The target is a bleomycin resistance protein from Alphaproteobacteria: MLEQICPILPSSDFARTEGFYTSIGFKTQYKQPDQYMLMNRDQVEIHFFYCPGQRPEHSDHGAYLRPVHVDVFSAEVASLNLPDKGGFPRFWPAEDKPWGMREAVIWDPDGNILRIGQDI

The starting design is an 80-residue minibinder: SNPNARFLLLIRVIDKDGNTEFFGYLNIPRKEADKIRDEWREVAQNSGDPELRIDVFLLELDPYGDGSSRLVRALTFRKQ

A model of the two together, with the target as the first chain:
Amino acid sequence: MLEQICPILPSSDFARTEGFYTSIGFKTQYKQPDQYMLMNRDQVEIHFFYCPGQRPEHSDHGAYLRPVHVDVFSAEVASLNLPDKGGFPRFWPAEDKPWGMREAVIWDPDGNILRIGQDI
Amino acid sequence: SNPNARFLLLIRVIDKDGNTEFFGYLNIPRKEADKIRDEWREVAQNSGDPELRIDVFLLELDPYGDGSSRLVRALTFRKQ
């Protein structure tokens, strides 16, 4: 029996990563500067490994999150007024997709993509 | 195995009430990390708390020479 899956994502600047994820409701559980950091919210735990050469526009890391209420979560993130283009971080509010999901998308400062989806 | 490789060994202890404590062993060689990990396995086995959970994370420091870190192993010890 599997119990949990935790995304392991690169960060080139733990202070910047911590600030961003704190702004979307995560809390730092452990931080070893320039090595490893753990942050969690609700039932979600994310690990960050230090990657000083991370280039956000070339990132291929991410995770798919399943919220209880995607619109509630999306409204929380929308209050931060993140841009919807041009750089990172970036945010697309919840929107119905043709494949039967209602999804929001967050890009963190290192270009990691968090897709947040709920069945329509 | 690289005898010059260095590691962060991170231990997370969660007791029956959900209280959480971390222990970090930074910049240690693999043999030392393995020894400390095995000592924590014994802590879990000998605990008076049957719900004690010990998570172990082993990270290799700078394995590629670019300053990055890499998670090499993740384990959980519980009393059986």

The site lies mostly on the target's strands, where aromatic and aliphatic side chains (Y30, Y36, L38, H47) sit among polar ones (Q29, Q32, Q35, E45), with E3 in a loop. The binder meets this surface mainly with four strands of its own. Every structure and outcome here comes from computational prediction, and no binding was ever measured. Each candidate is made from the working design, the best one so far, and compared with it.

Q: What does L59V, on the binder's third strand, do to the starting design?

A: It is predicted to be strongly advantageous and enters the working design. Valine rests against target Y36, as leucine did, but other contacts shift. Binder S69 now hydrogen-bonds to the backbone of target Q35 and Y50, replacing its earlier bond to Q35, and binder L71 settles onto Y36. The shorter side chain may let the neighboring strand seat better.

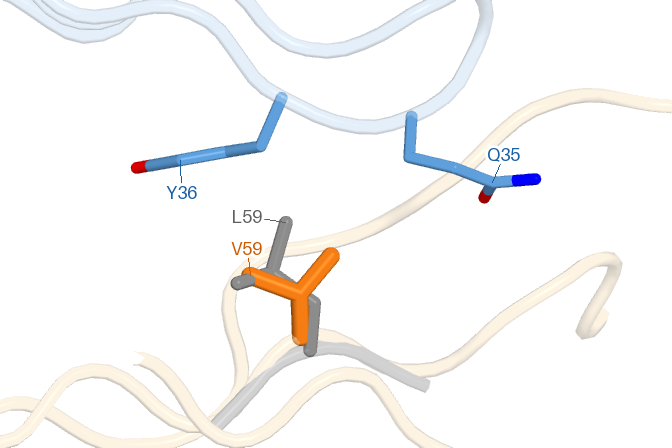
L59V is shown with the old side chain in gray, the new one in orange, and target Q35 and Y36 in blue. Dashes in these pictures mark polar contacts in a single prediction; the description keeps to bonds found in a majority of the models.

Q: How does R12K/F57L, on the first and third strands, fare?

A: The pair is computed to be unfavorable. Lysine keeps arginine's salt bridge to target E45, and leucine keeps phenylalanine's contact with target H47. Arginine's forked tip or the flat aromatic ring may fit its partner better, but the unchanged contacts cannot tell us which matters.

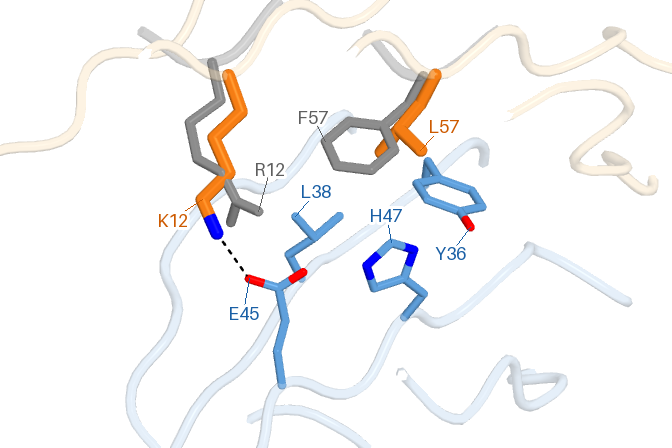
R12K and F57L appear with target Y36, L38, E45 and H47.

Q: What about L10Q/G67A, on the first strand and in a loop?

A: This candidate is predicted to be severely damaging. Glutamine stays against target Y30 and even adds a hydrogen bond to it, while target L38 trades binder F22 for F57. Position 67 only grazes target Y50 and P52 either way. Burying an amide may cost more than the bond repays, or the loop may need glycine's flexibility.

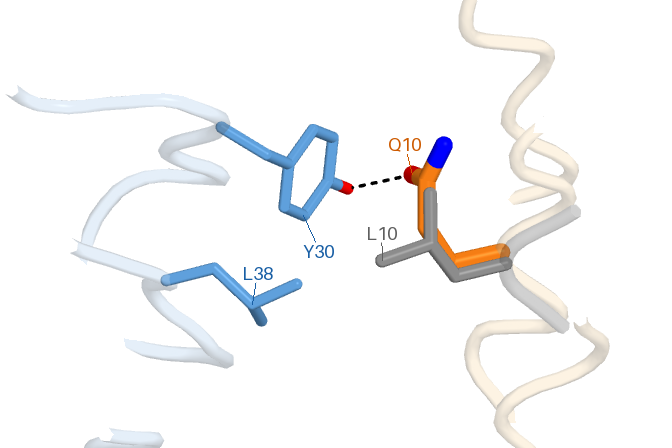
L10Q is drawn beside target Y30 and L38.

Q: Suppose the first and fourth strands each take an aromatic ring, with R12Y/L71F?

A: The result is computed to be highly unfavorable. In the working design, R12 pairs with target E45 and L71 lies against target I8 and Y36. The candidate cannot be placed reliably on the target, so lost charge pairing and crowding are only possible explanations.

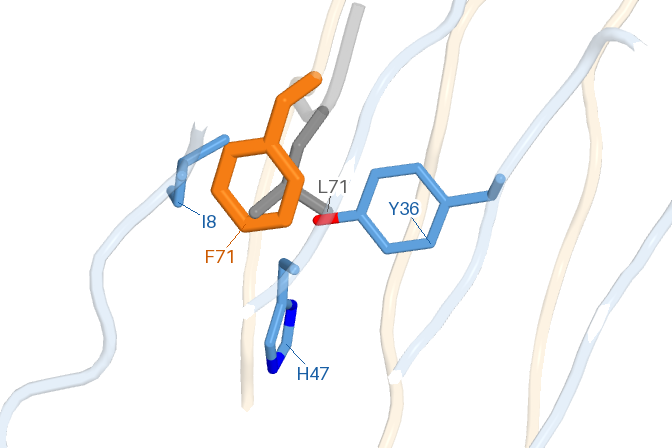
L71F is laid onto the earlier design's pose, with target I8, Y36 and H47.

Q: What follows from F22Q/D66N, on the second strand and in a loop?

A: These mutations are predicted to be damaging. F22 spreads across target Q29, Y30 and L38, whereas glutamine retains only Y30, although binder L10 picks up L38. Position 66 remains at the fringe of target P52. Losing the broad ring is the likelier cause, though it is not tested alone.

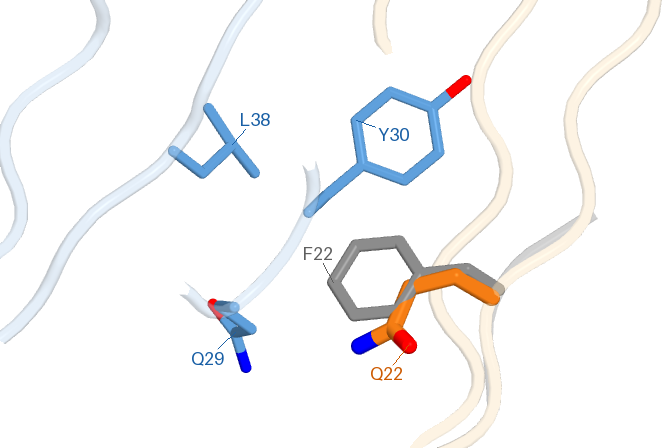
F22Q is shown with target Q29, Y30 and L38.

Q: How does the fourth strand respond to S69W?

A: Tryptophan is predicted to be severely damaging. Serine nestles against target Q35, hydrogen-bonds to the backbone of Q35 and Y50, and pairs its own backbone with that of Y50. With tryptophan, no dependable arrangement of the complex emerges. A bulky ring with no hydroxyl probably cannot sit so near the target's main chain.

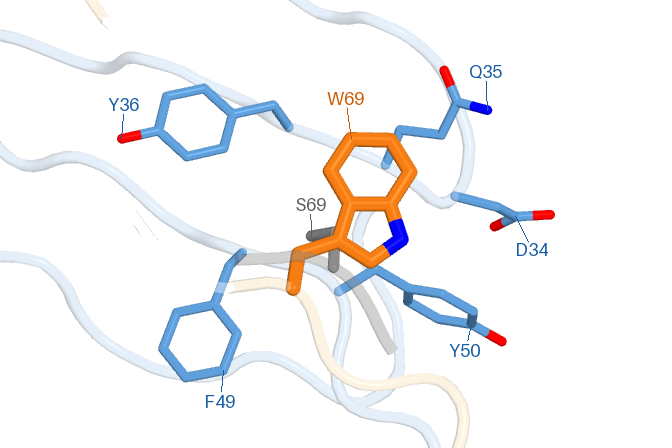
S69W appears among target D34, Q35, Y36, F49 and Y50.

Q: And G24M/R78N, on the second strand and near the binder's C-terminus?

A: This combination is computed to be unfavorable. Glycine skims target Y30, and methionine, for all its length, only skims Y30 and Q32. Asparagine gives up the salt bridge between R78 and target E3 and finds no lasting partner. That loss is a plausible cause, but methionine may contribute.

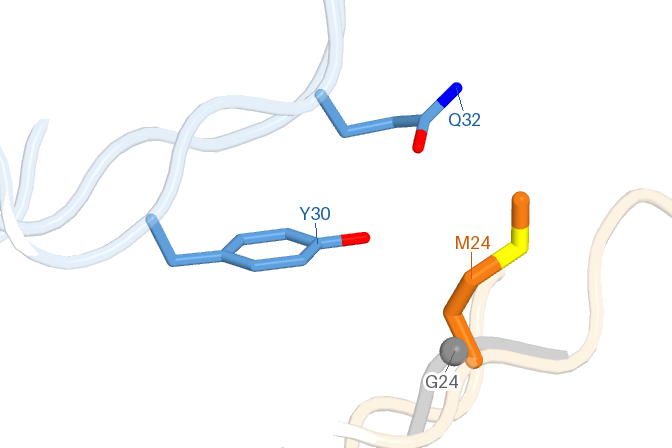
G24M is drawn with target Y30 and Q32.

Q: What happens when L71V shortens a side chain on the fourth strand?

A: The mutation is predicted to be damaging. Valine touches target I8 and Y36 just as leucine does, so the contacts do not explain the result. Notice that the same substitution helped at position 59: its effect depends on the surroundings.

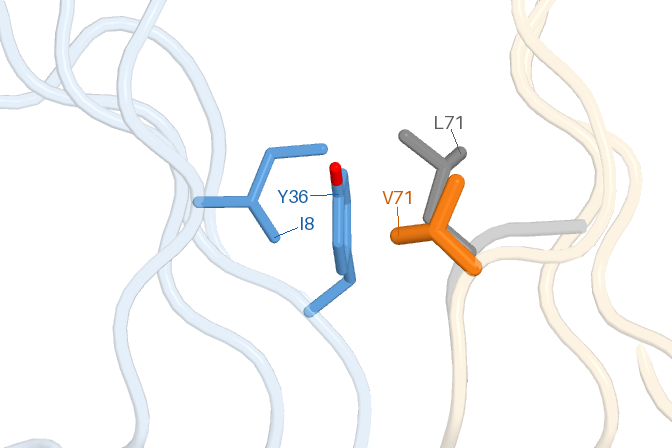
L71V is shown beside target I8 and Y36.

Q: What comes of larger side chains on the first two strands, with L10W/F22Y?

A: Together they are computed to be unfavorable. Tryptophan extends position 10 from target Y30 to Y36 and L38 as well, while position 22 keeps target Q29 and Y30 but loses L38. The rings may compete for the same space.

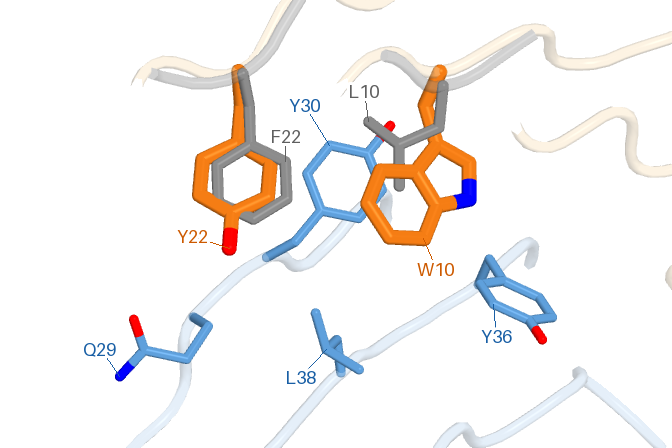
L10W and F22Y appear with target Q29, Y30, Y36 and L38.

Q: Where does R12I/S68I, on the first strand and in a loop, leave us?

A: It is predicted to be heavily damaging. Isoleucine cannot replace the salt bridge from R12 to target E45, while S68 only brushes target Y50, C51 and P52 to begin with. The candidate's placement is too uncertain to read new contacts. The missing charge is a reasonable suspect, as is a disturbed loop beside binder S69.

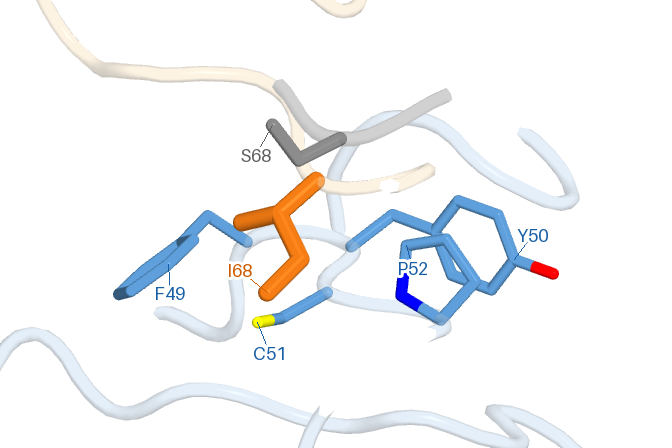
S68I is laid onto the earlier design's pose, with target F49, Y50, C51 and P52.

Q: What is the effect of F57S, on the third strand?

A: Serine is computed to be unfavorable. Phenylalanine leans on target H47, whereas serine holds no stable contact with the target. This mutation stands alone, so it suggests more directly than R12K/F57L that the ring supplies useful packing.

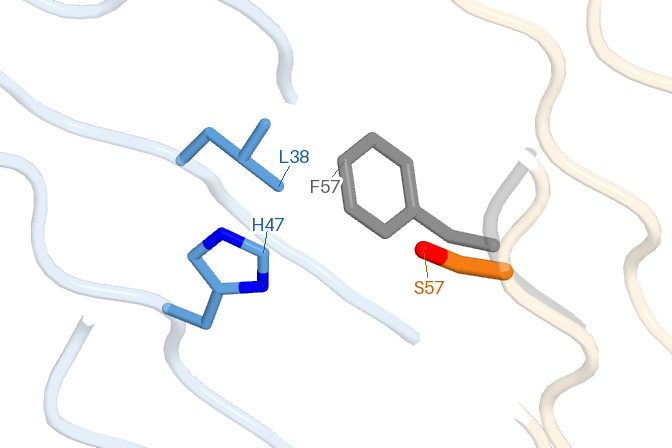
F57S is drawn with target L38 and H47.

Q: How about P29S, in a binder loop?

A: It is predicted to be tolerated, with no clear gain, so the working design keeps proline. Neither residue has a steady partner on the target, which probably explains the indifference. Binder R12 gains a hydrogen bond to target Q29 without evident benefit.

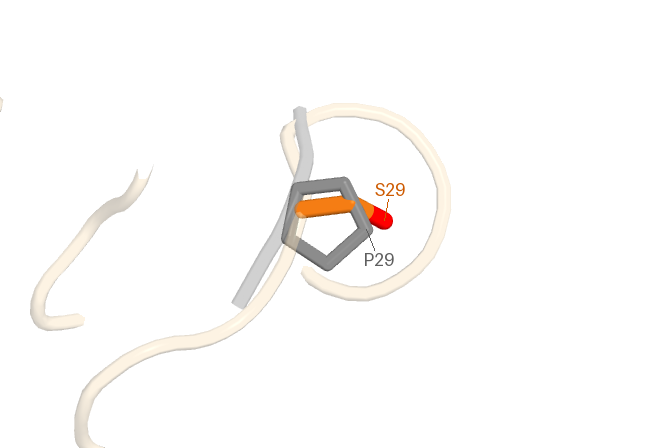
P29S is shown with no target residue near enough to draw.

Q: What does an added methyl group do in S69T?

A: Threonine is computed to be highly favorable and joins the working design. It preserves serine's hydrogen bonds to the backbone of target Q35 and Y50, the packing against Q35, and the main-chain pairing with Y50. With the same partners, the reason must be inferred: threonine favors strand geometry and may steady the hydroxyl, while remaining far smaller than tryptophan.

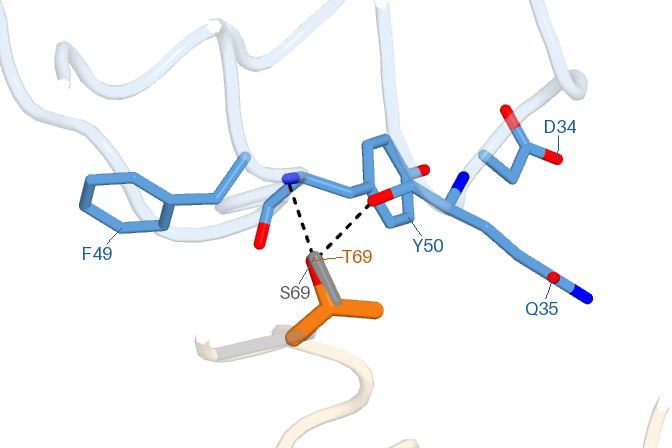
S69T appears with target D34, Q35, F49 and Y50.

Q: What do we get from L10I/G24D, on the first and second strands?

A: The pair is predicted to be advantageous, and both mutations are carried forward. Isoleucine keeps target Y30 and reaches Y36 too. Where glycine hardly met Y30, aspartate presses against it and forms a hydrogen bond, and binder F57 gains target L38. Compact nonpolar packing beside a polar partner plausibly suits tyrosine's ring and hydroxyl, but neither mutation can take the credit alone.

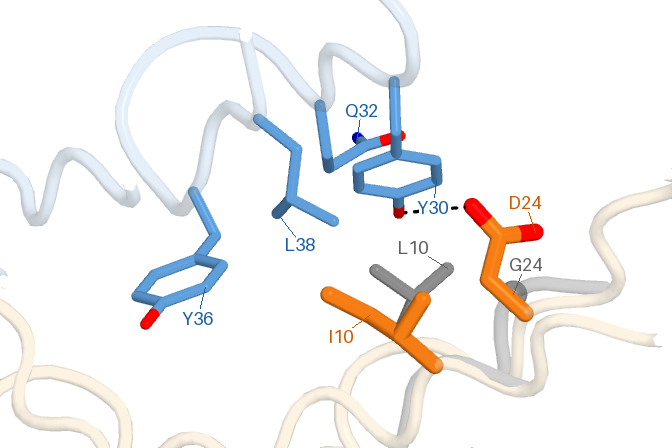
L10I and G24D are shown with target Y30, Q32, Y36 and L38.

Q: How does this working design take R12Y/L71N?

A: The candidate is computed to be strongly unfavorable. Tyrosine loses the salt bridge and merely grazes target Q29, L38 and E45, while asparagine lets go of target I8 and Y36. Elsewhere, binder L26, R53 and R70 gain target Q35, Q4 and F49 respectively, and binder F57 and L61 lose L38 and Q35. The interface seems to shift without making up for what it has lost.

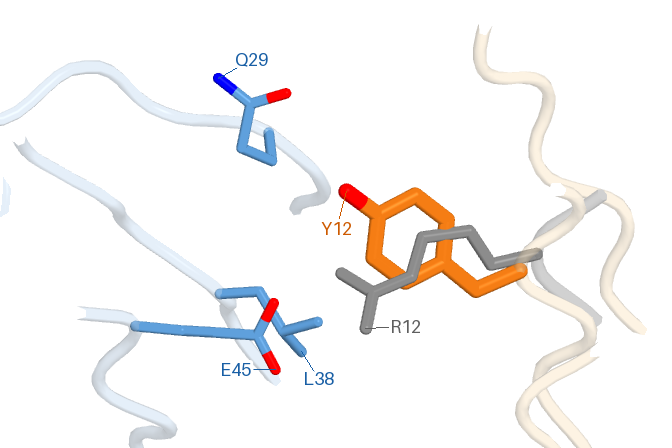
R12Y is drawn beside target Q29, L38 and E45.

Q: What if L8F puts a ring on the first strand?

A: It is predicted to be severely damaging. Leucine rests on target Q32, whereas phenylalanine meets Y30, Q32, Q35 and Y36, and binder F57 comes away from target L38. The ring may wedge the surfaces out of their fit. Touching more of the target does not guarantee a better design.

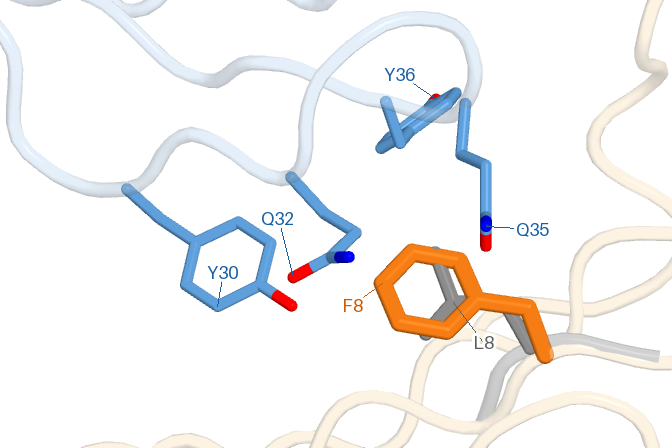
L8F appears among target Y30, Q32, Q35 and Y36.

Q: And a proline on the fourth strand, L71P?

A: Proline is predicted to be tolerated, about level with leucine, which stays. It holds target I8 and Y36 and adds F49, while binder D24 gains a hydrogen bond to target Q32. Proline often disrupts strands, but these gains may offset that cost. Since valine fared worse here, shape seems to matter beyond size alone.

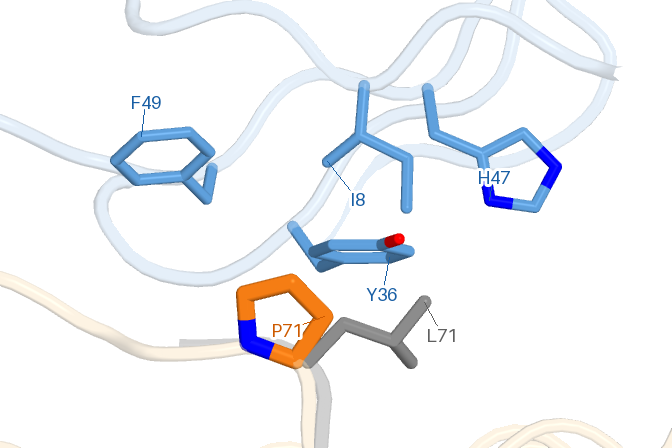
L71P is shown with target I8, Y36, H47 and F49.

Q: What does L26D do by placing a charge on the second strand?

A: It is computed to be neutral and is not kept. Leucine's packing against target Q32 gives way to hydrogen bonds with Q32 and Q35. Glutamine offers both a short hydrocarbon stretch and an amide, so the two kinds of contact may be worth about the same.

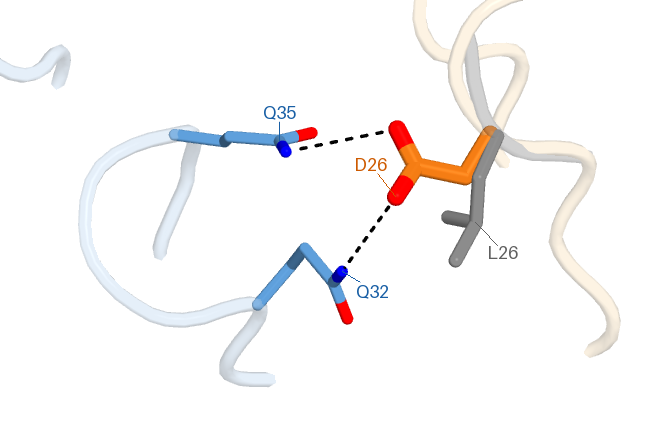
L26D is drawn with target Q32 and Q35.

Q: How does R53K, on the third strand, compare?

A: Lysine is predicted to be tolerated without improving matters, so arginine remains. R53 only brushes target E3 and Q4, and lysine makes no persistent contact. Binder F57 also loses target L38, at no apparent cost. Position 53 seems peripheral.

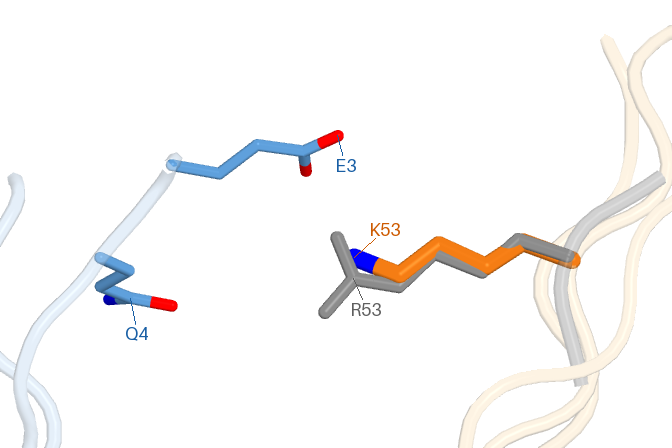
R53K appears beside target E3 and Q4.

The best design overall carries L10I/G24D/L59V/S69T and is computed to be far more favorable than the start, with a confidently predicted interface: SNPNARFLLIIRVIDKDGNTEFFDYLNIPRKEADKIRDEWREVAQNSGDPELRIDVFLVELDPYGDGSTRLVRALTFRKQ

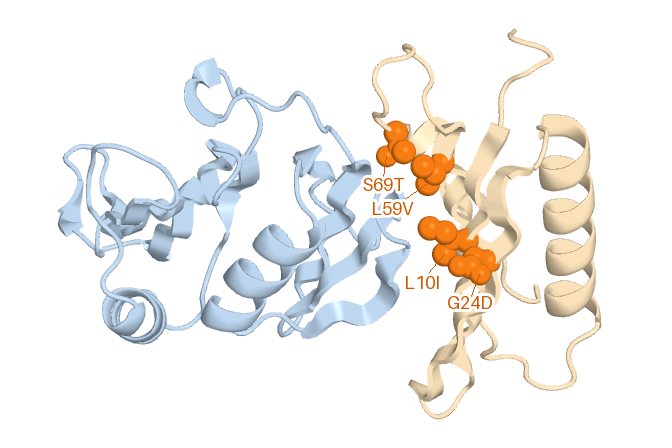
The whole final complex is shown with the target in pale blue, the binder in pale orange, and side chains that differ from the start as orange spheres.

What, then, does this target want from a binder? The predictions favor a small hydroxyl-bearing residue at binder position 69, threonine over serine, bonded to the backbone of target Q35 and Y50. They favor compact nonpolar side chains around target Y36: valine at 59, leucine at 71 (proline is tolerated), and isoleucine at 10, whose benefit is seen together with aspartate at 24 against target Y30. Phenylalanines at 22 and 57 cover the patch formed by target Q29, Y30, L38 and H47, while binder L8 and L61 meet target Q32 and Q35. Arginines at 12 and 78 pair with target E45 and E3 and appear worth keeping, although each was only changed alongside another mutation.

There is latitude at binder positions 26, 29 and 53. The predictions argue most directly against large rings at 8 and 69, serine at 57 and valine at 71. With less certainty, because the mutations came in pairs, they also discourage glutamine or a larger aromatic at 10 or 22. Throughout, they favor side chains that fit their place over those that simply reach farther.